# Shaping a nanobody against an HPt domain

The target was an HPt domain-containing protein from Bacteroidota: MNSGANHNHFAFSHPFNDQYINELYDNDPILIDETFGDVIREYSPMLQDVFVCYRAGDIRALRSAIHRIKPLLGYVGLTSIQSECQQFESNCERDVFPSLHDDFATLSANLTSAKALIEGEKARLEAFLNSR

The starting nanobody was: QVQLQESGGGLVQAGGSLRLSCAVSGITVSDYFMYWYRQAPGKQRELVAIILDEGTTDYADSAKGRFTISRDNTKNTVYLQMDNLKPEDTAVYYCNALNEDGRYWGQGTQVTVSS

A model of the two together, with the target as the first chain:
């Protein structure tokens, strides 16, 4: 996917927020690629910690685990999922059965799917960089 | 291929009992949080019961004391025992599985409670 007459600009695909990413990193695709790599390395342990806290029934720890993974979604431009993290943080200590569990199931499924999205988009970006 | 297949629904008079089954293939139920949801016509789907992968259970207020979620790991099956049924329990009941690997839904089974 190209950004039209962008002189070899990489265009991030849905659901990545292309404009947000390019504004955040001043259109520097090498910095973006490094950042995606850093996020990928940190992501799985943080996602695992989210599920550990949920299993323990420790709602404050769960909120903290979501708080920690949330900026990783922002760094790679998954801004809708980042917003869902923010909403869960805001509500989870007031939520009770059933809303807490239903909200967690929705958010955690999206967080789980995000790993593959980030890896796939990084691969697309690497291919672009190698073809320049 | 992951499949969740609910069964055991039907028509029952108020005060009666049903046992719903969710037969699962492609995943091991003890590795997942297992849920029963229900959805009545014109209403939002609501969570009824949960059994965590370690076996801890919890229930909606409307189900407490009447419904029991359980699982049989040798049959890879989750159950919802529903006792003292009321017309308000009329809904399509859905099984759902969730863990770090994903989320999976069944197709649903109809429960109808006549007065």

The site was mostly helical, with target Q48, F51, Y54 and R55 along one stretch, and loop residue F97 leading into another from P98 to T112. The nanobody met it with all three CDR loops and part of its framework. Numbering runs sequentially along each chain and follows no antibody scheme.

All structures and binding outcomes here came from computation, not measurement. Each mutant was made from the best design so far and compared with it.

## The CDR loops across the helices

The first mutant was Y35W/D101N. Binder Y35 had only grazed target Y54, H101 and A105, as binder D101 had target T112. Predicted affinity held about level, so the starting design stayed. W35 rested against target H101 and A105, and binder D58 gained a hydrogen bond to H101, but packing on target F97 and P98 was lost. These shifts may have cancelled out.

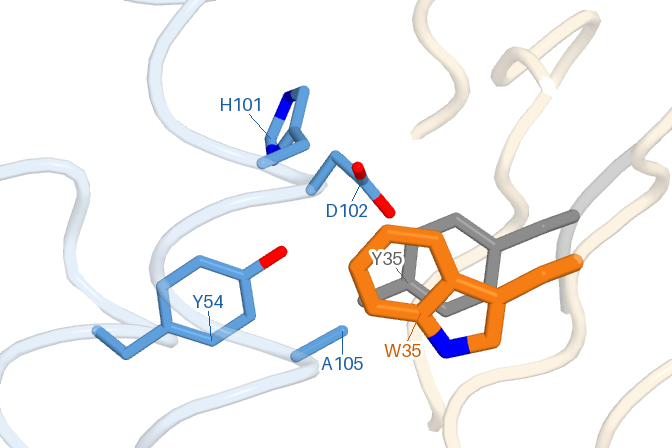
Y35W near target Y54, H101, D102 and A105, with the old side chain gray, the new one orange and the target blue. Here and below, any dashes link polar atoms that lie close in one sampled model; the text counts only contacts that most of the models share.

E100W/R103W replaced two charged CDR3 residues. E100 had formed a salt bridge with target R55, hydrogen-bonded to Q48, packed against F51 and made a backbone hydrogen bond with T112, while R103 lay against target A105 and A109. The pair was predicted to destabilize the complex. W100 covered target L47, Q48 and F51, and W103 kept only A109. The new packing apparently did not repay the lost contacts.

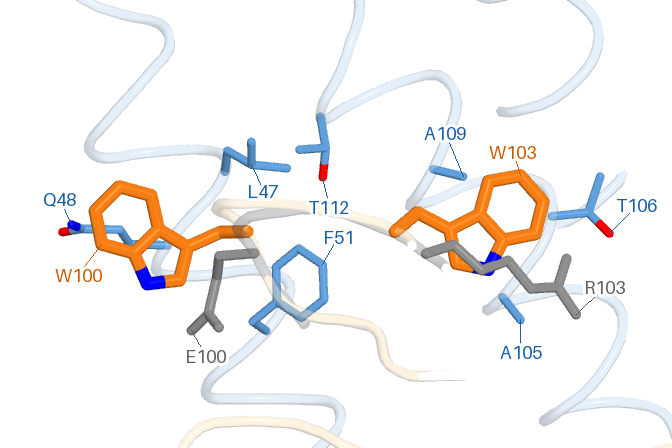
E100W/R103W beside target L47, Q48, F51, A105 and A109.

D53E/N99T lengthened the binder aspartate that paired with target R55 and replaced an asparagine that brushed target F51 and T112. Predicted affinity fell sharply. No reliable complex emerged, so it is only a guess that the salt bridge needed the shorter acid.

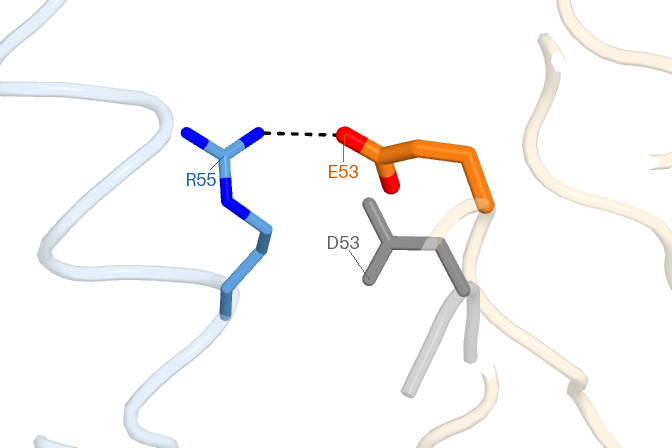
D53E beside target R55.

I50Y/G102Y put tyrosines at binder I50, which sat against target F97 and H101, and G102, which skimmed target T112. This was predicted to diminish binding greatly, and the nanobody's placement became uncertain. Either ring may have been too large for its position.

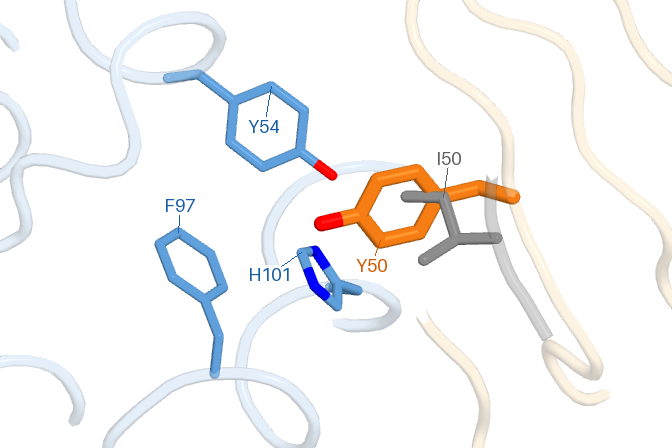
I50Y near target Y54, F97 and H101.

## Binder position 35, opposite target A105

Y35D/G102T altered two light contacts, the tyrosine's with target Y54, H101 and A105 and the glycine's with T112. The changes were predicted to destabilize the complex severely, and left no dependable structure. Burying a charge near a small nonpolar side chain could have been costly, as could stiffening CDR3.

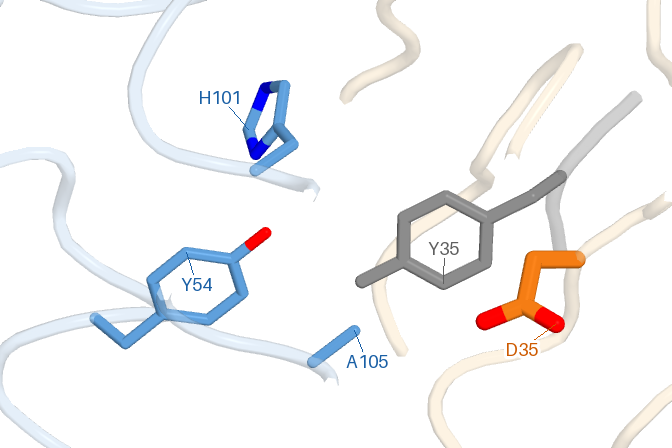
Y35D facing target Y54, H101 and A105.

Y35K/L52F gave that same tyrosine's place to a positive charge and enlarged binder L52, which just reached target Y54 and R55. Predicted affinity dropped steeply, with no trustworthy pose to inspect. Position 35 may have disfavored either charge, though the added ring could also have been responsible.

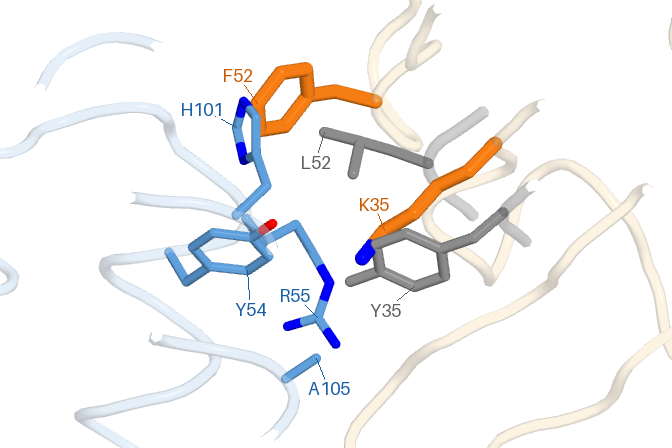
Y35K/L52F near target Y54, R55, H101 and A105.

In Y35S/G102S, serines replaced the tyrosine near target A105 and the glycine near T112. The mutant was predicted to diminish binding heavily. S35 made no lasting contact, S102 still only grazed T112, and binder Y37 lost its hydrogen bond to target D102 as nearby packing shifted. The ring at 35 may have supported its neighbors.

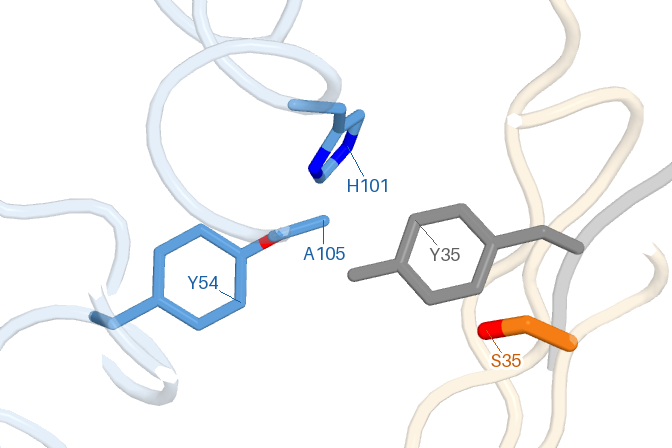
Y35S opposite target Y54, H101 and A105.

Y35M/R103T swapped that lightly touching ring for a flexible chain and shortened the arginine lying on target A105 and A109. Predicted affinity fell. M35 scarcely reached A105, and T103 held only A109. Binder L98 picked up target S108, but binder E100 lost its backbone bond with T112. Thinner coverage of A105 was a plausible cause.

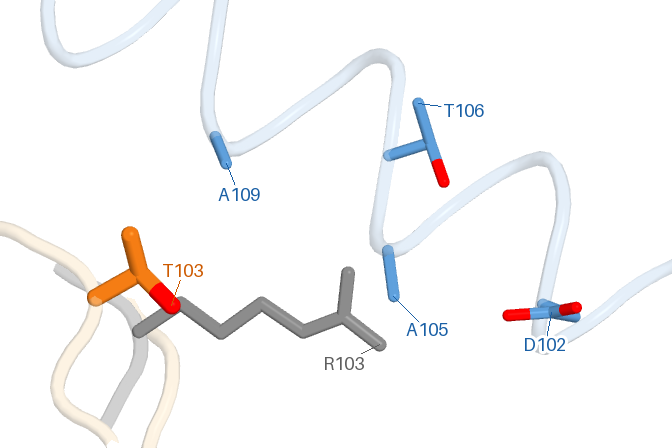
R103T beside target D102, A105, T106 and A109.

Y35F/E100D removed the hydroxyl from the tyrosine near target A105 and shortened the glutamate that engaged target Q48, F51, R55 and T112. It was predicted to stabilize the complex, and both changes were carried forward. F35 packed against A105, while D100 kept only F51. Binder D58 moved from target F97 to P98 and H101, hydrogen-bonding to the latter, and binder L47 let go of F97 and P98.

A nonpolar ring probably suited the alanine's methyl group, although neither change was tested alone. The glutamate's polar bonds were evidently dispensable in this combination.

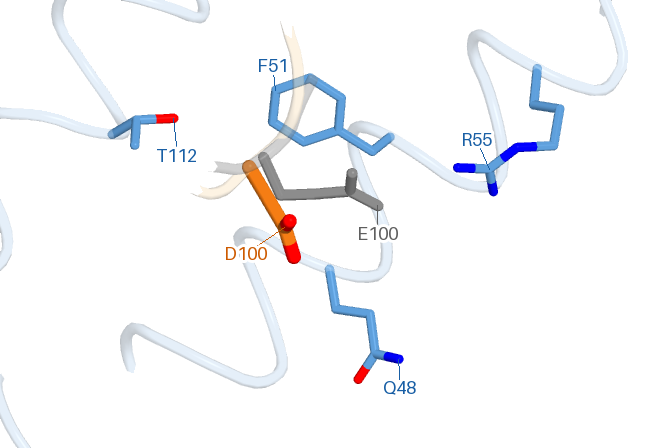
E100D among target Q48, F51, R55 and T112.

## Around target R55, H101 and F51

D53S/D58S removed two CDR2 acids: D53, the salt-bridge partner of target R55, and D58, which touched target P98 and hydrogen-bonded to H101. Predicted affinity plunged. S53 still hydrogen-bonded to R55, but S58 hardly reached its partners. Binder L47 also lost target H101, and binder L98 lost A109. Serine probably lacked the charge and reach these positions used.

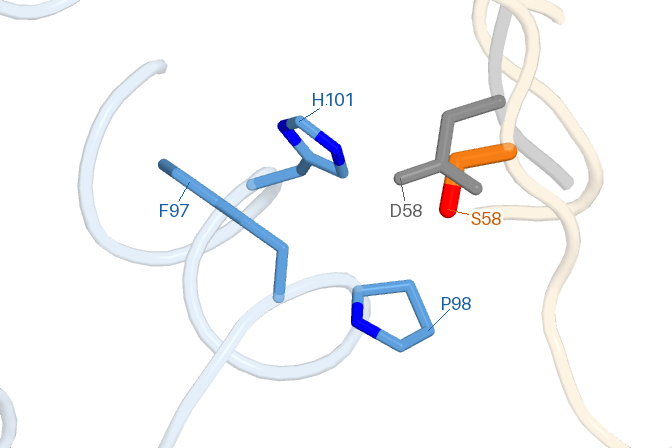
D58S near target F97, P98 and H101.

I50V/D100L trimmed the isoleucine on target H101 and made the aspartate on target F51 hydrophobic. The pair was predicted to boost binding and joined the best design so far. V50 kept H101, while L100 spread across target L47, Q48 and F51. Leucine likely matched this largely nonpolar patch better than an acid, though valine may have contributed. Tryptophan had reached the same residues in a poorer mutant, so side-chain size or the accompanying change also seemed to matter.

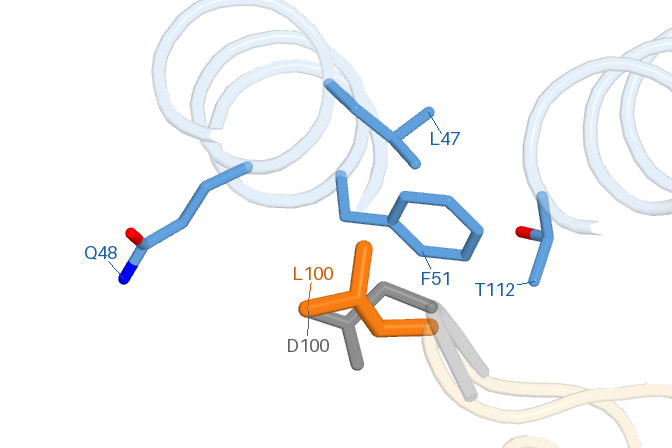
D100L beside target L47, Q48, F51 and T112.

F33Y/D58T added a hydroxyl to the binder ring lying against target F51, Y54 and R55, and replaced the aspartate bonded to target H101. It was predicted to destabilize the complex greatly, and no clear binding mode remained. The hydroxyl may have lacked room, or threonine may have failed to keep the hydrogen bond.

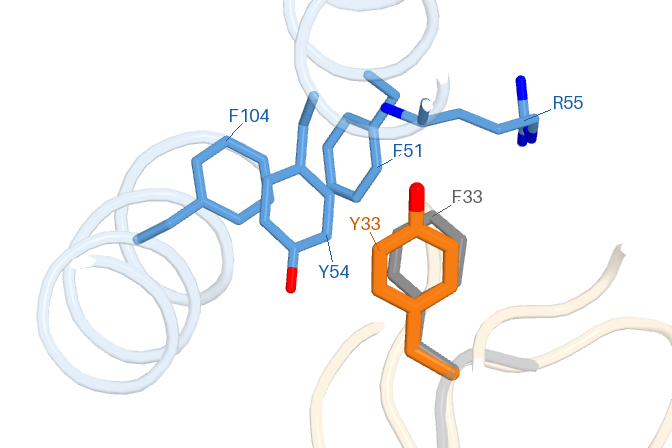
F33Y laid onto the earlier design's pose, with target F51, Y54, R55 and F104.

## The alanine patch and the CDR2 contacts

L52Y/L98N exchanged two binder leucines, L52 now resting on target Y54 and L98 on target A105 and A109. Predicted affinity fell a long way. The pose was too uncertain to read, but a polar amide would be a poor partner for two alanines.

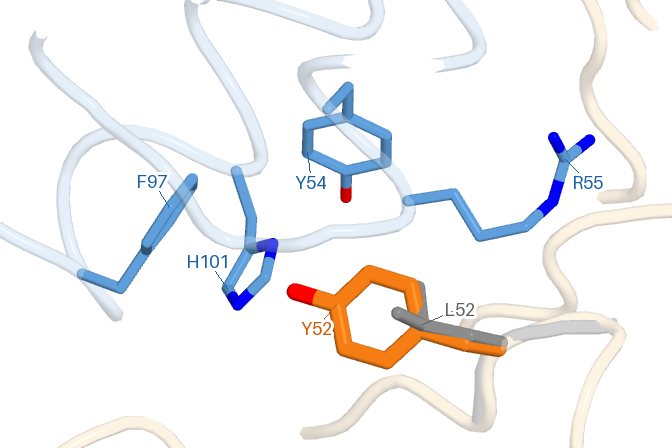
L52Y laid onto the earlier design's pose, with target Y54, R55, F97 and H101.

L98M/G102W changed the same leucine on the alanines, along with the glycine at the edge of target T112. This was predicted to diminish binding substantially. M98 touched target F104 and A105 but not A109, W102 found no steady partner, and binder F35 came off A105. The changes seemed to disturb a close fit over the alanines.

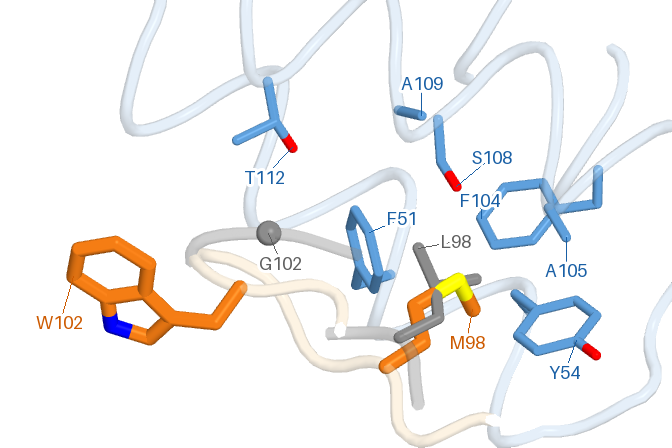
L98M/G102W near target F104, A105, A109 and T112.

With D53I/R103S, the binder gave up the acid paired with target R55 and the long side chain over target A105 and A109. A large fall in predicted affinity followed. No convincing complex was modelled, though isoleucine cannot form a salt bridge and serine was probably too short to span the alanines.

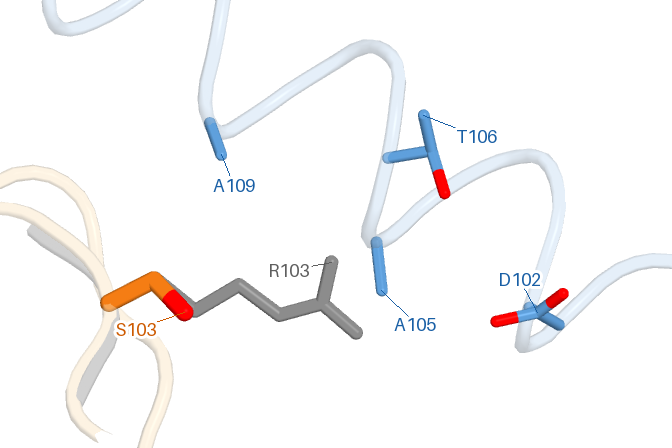
R103S laid onto the earlier design's pose, with target D102, A105, T106 and A109.

V50W/R103M enlarged the valine against target H101 and replaced the arginine on target A105 and A109. The mutant was predicted to destabilize the complex badly, and its contacts could not be assigned. Together with the earlier tyrosine at 50, it suggested limited room there, although both rings came with a second change.

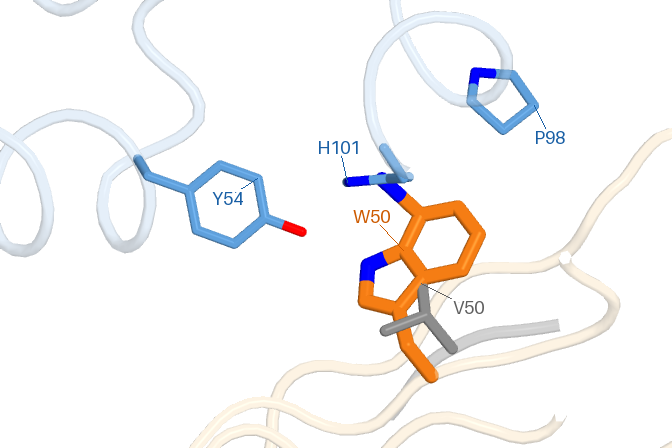
V50W near target Y54, P98 and H101.

L98P/L100V altered both CDR3 leucines, one on target A105 and A109, the other on target L47, Q48 and F51. Predicted affinity dropped sharply, with no well-defined pose. Proline may have distorted the start of the loop, and valine may have fallen short of its patch.

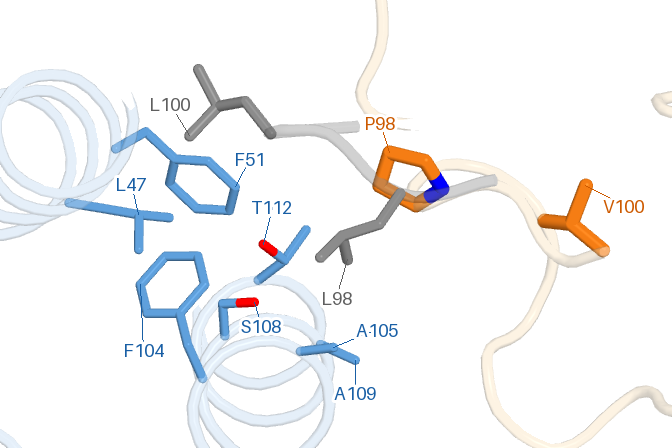
L98P/L100V laid onto the earlier design's pose, with target L47, F51, A105 and A109.

D53Y/L98I put a ring in place of the acid paired with target R55 and moved the branch point of the leucine on target A105 and A109. It was predicted to diminish binding. Y53 still lay against R55, and I98 kept both alanines, so the missing salt bridge was the likelier cause.

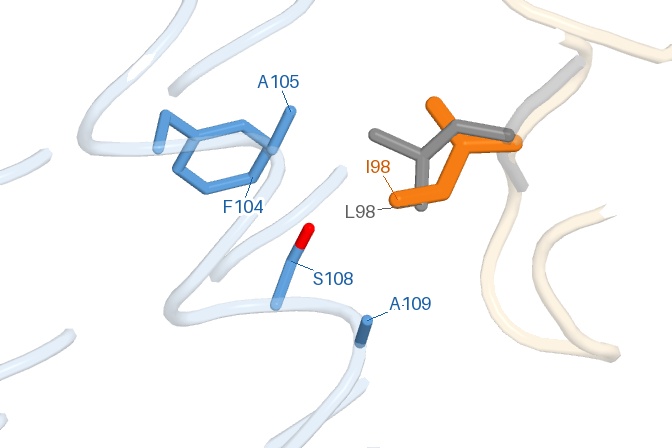
L98I beside target F104, A105, S108 and A109.

## The whole interface

The best design overall carried Y35F/I50V/E100L, with position 100 having passed through aspartate. Its predicted affinity was far above that of the start, and its interface was modelled with confidence.

Its sequence was: QVQLQESGGGLVQAGGSLRLSCAVSGITVSDYFMFWYRQAPGKQRELVAVILDEGTTDYADSAKGRFTISRDNTKNTVYLQMDNLKPEDTAVYYCNALNLDGRYWGQGTQVTVSS

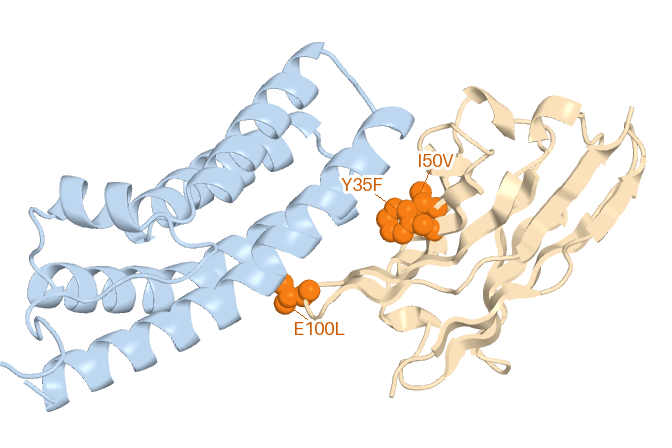
The final complex, with the target pale blue, the binder pale orange and the Y35F/I50V/E100L side chains as orange spheres.

The predictions favored well-fitted nonpolar side chains across the helices. Binder F33 lay on target F51, Y54 and R55, with binder L52 also on Y54 and L100 on target L47, Q48 and F51. Binder L98 and the long chain of R103 covered target A105 and A109, joined at A105 by a phenylalanine at binder position 35. A compact valine at binder position 50 sat against target H101, alongside binder L47.

Three polar links accompanied this packing: a salt bridge from binder D53 to target R55, and hydrogen bonds from binder D58 to target H101 and from binder Y37 to target D102.

Because changes came in pairs, lessons about single positions remain inferences. On the binder, the predictions disfavored charged or small polar residues at 35, large rings at 50 or 52, and replacement of F33, D53, D58, L98, G102 or R103. They favored keeping the polar links and covering the target's nonpolar patches without adding bulk.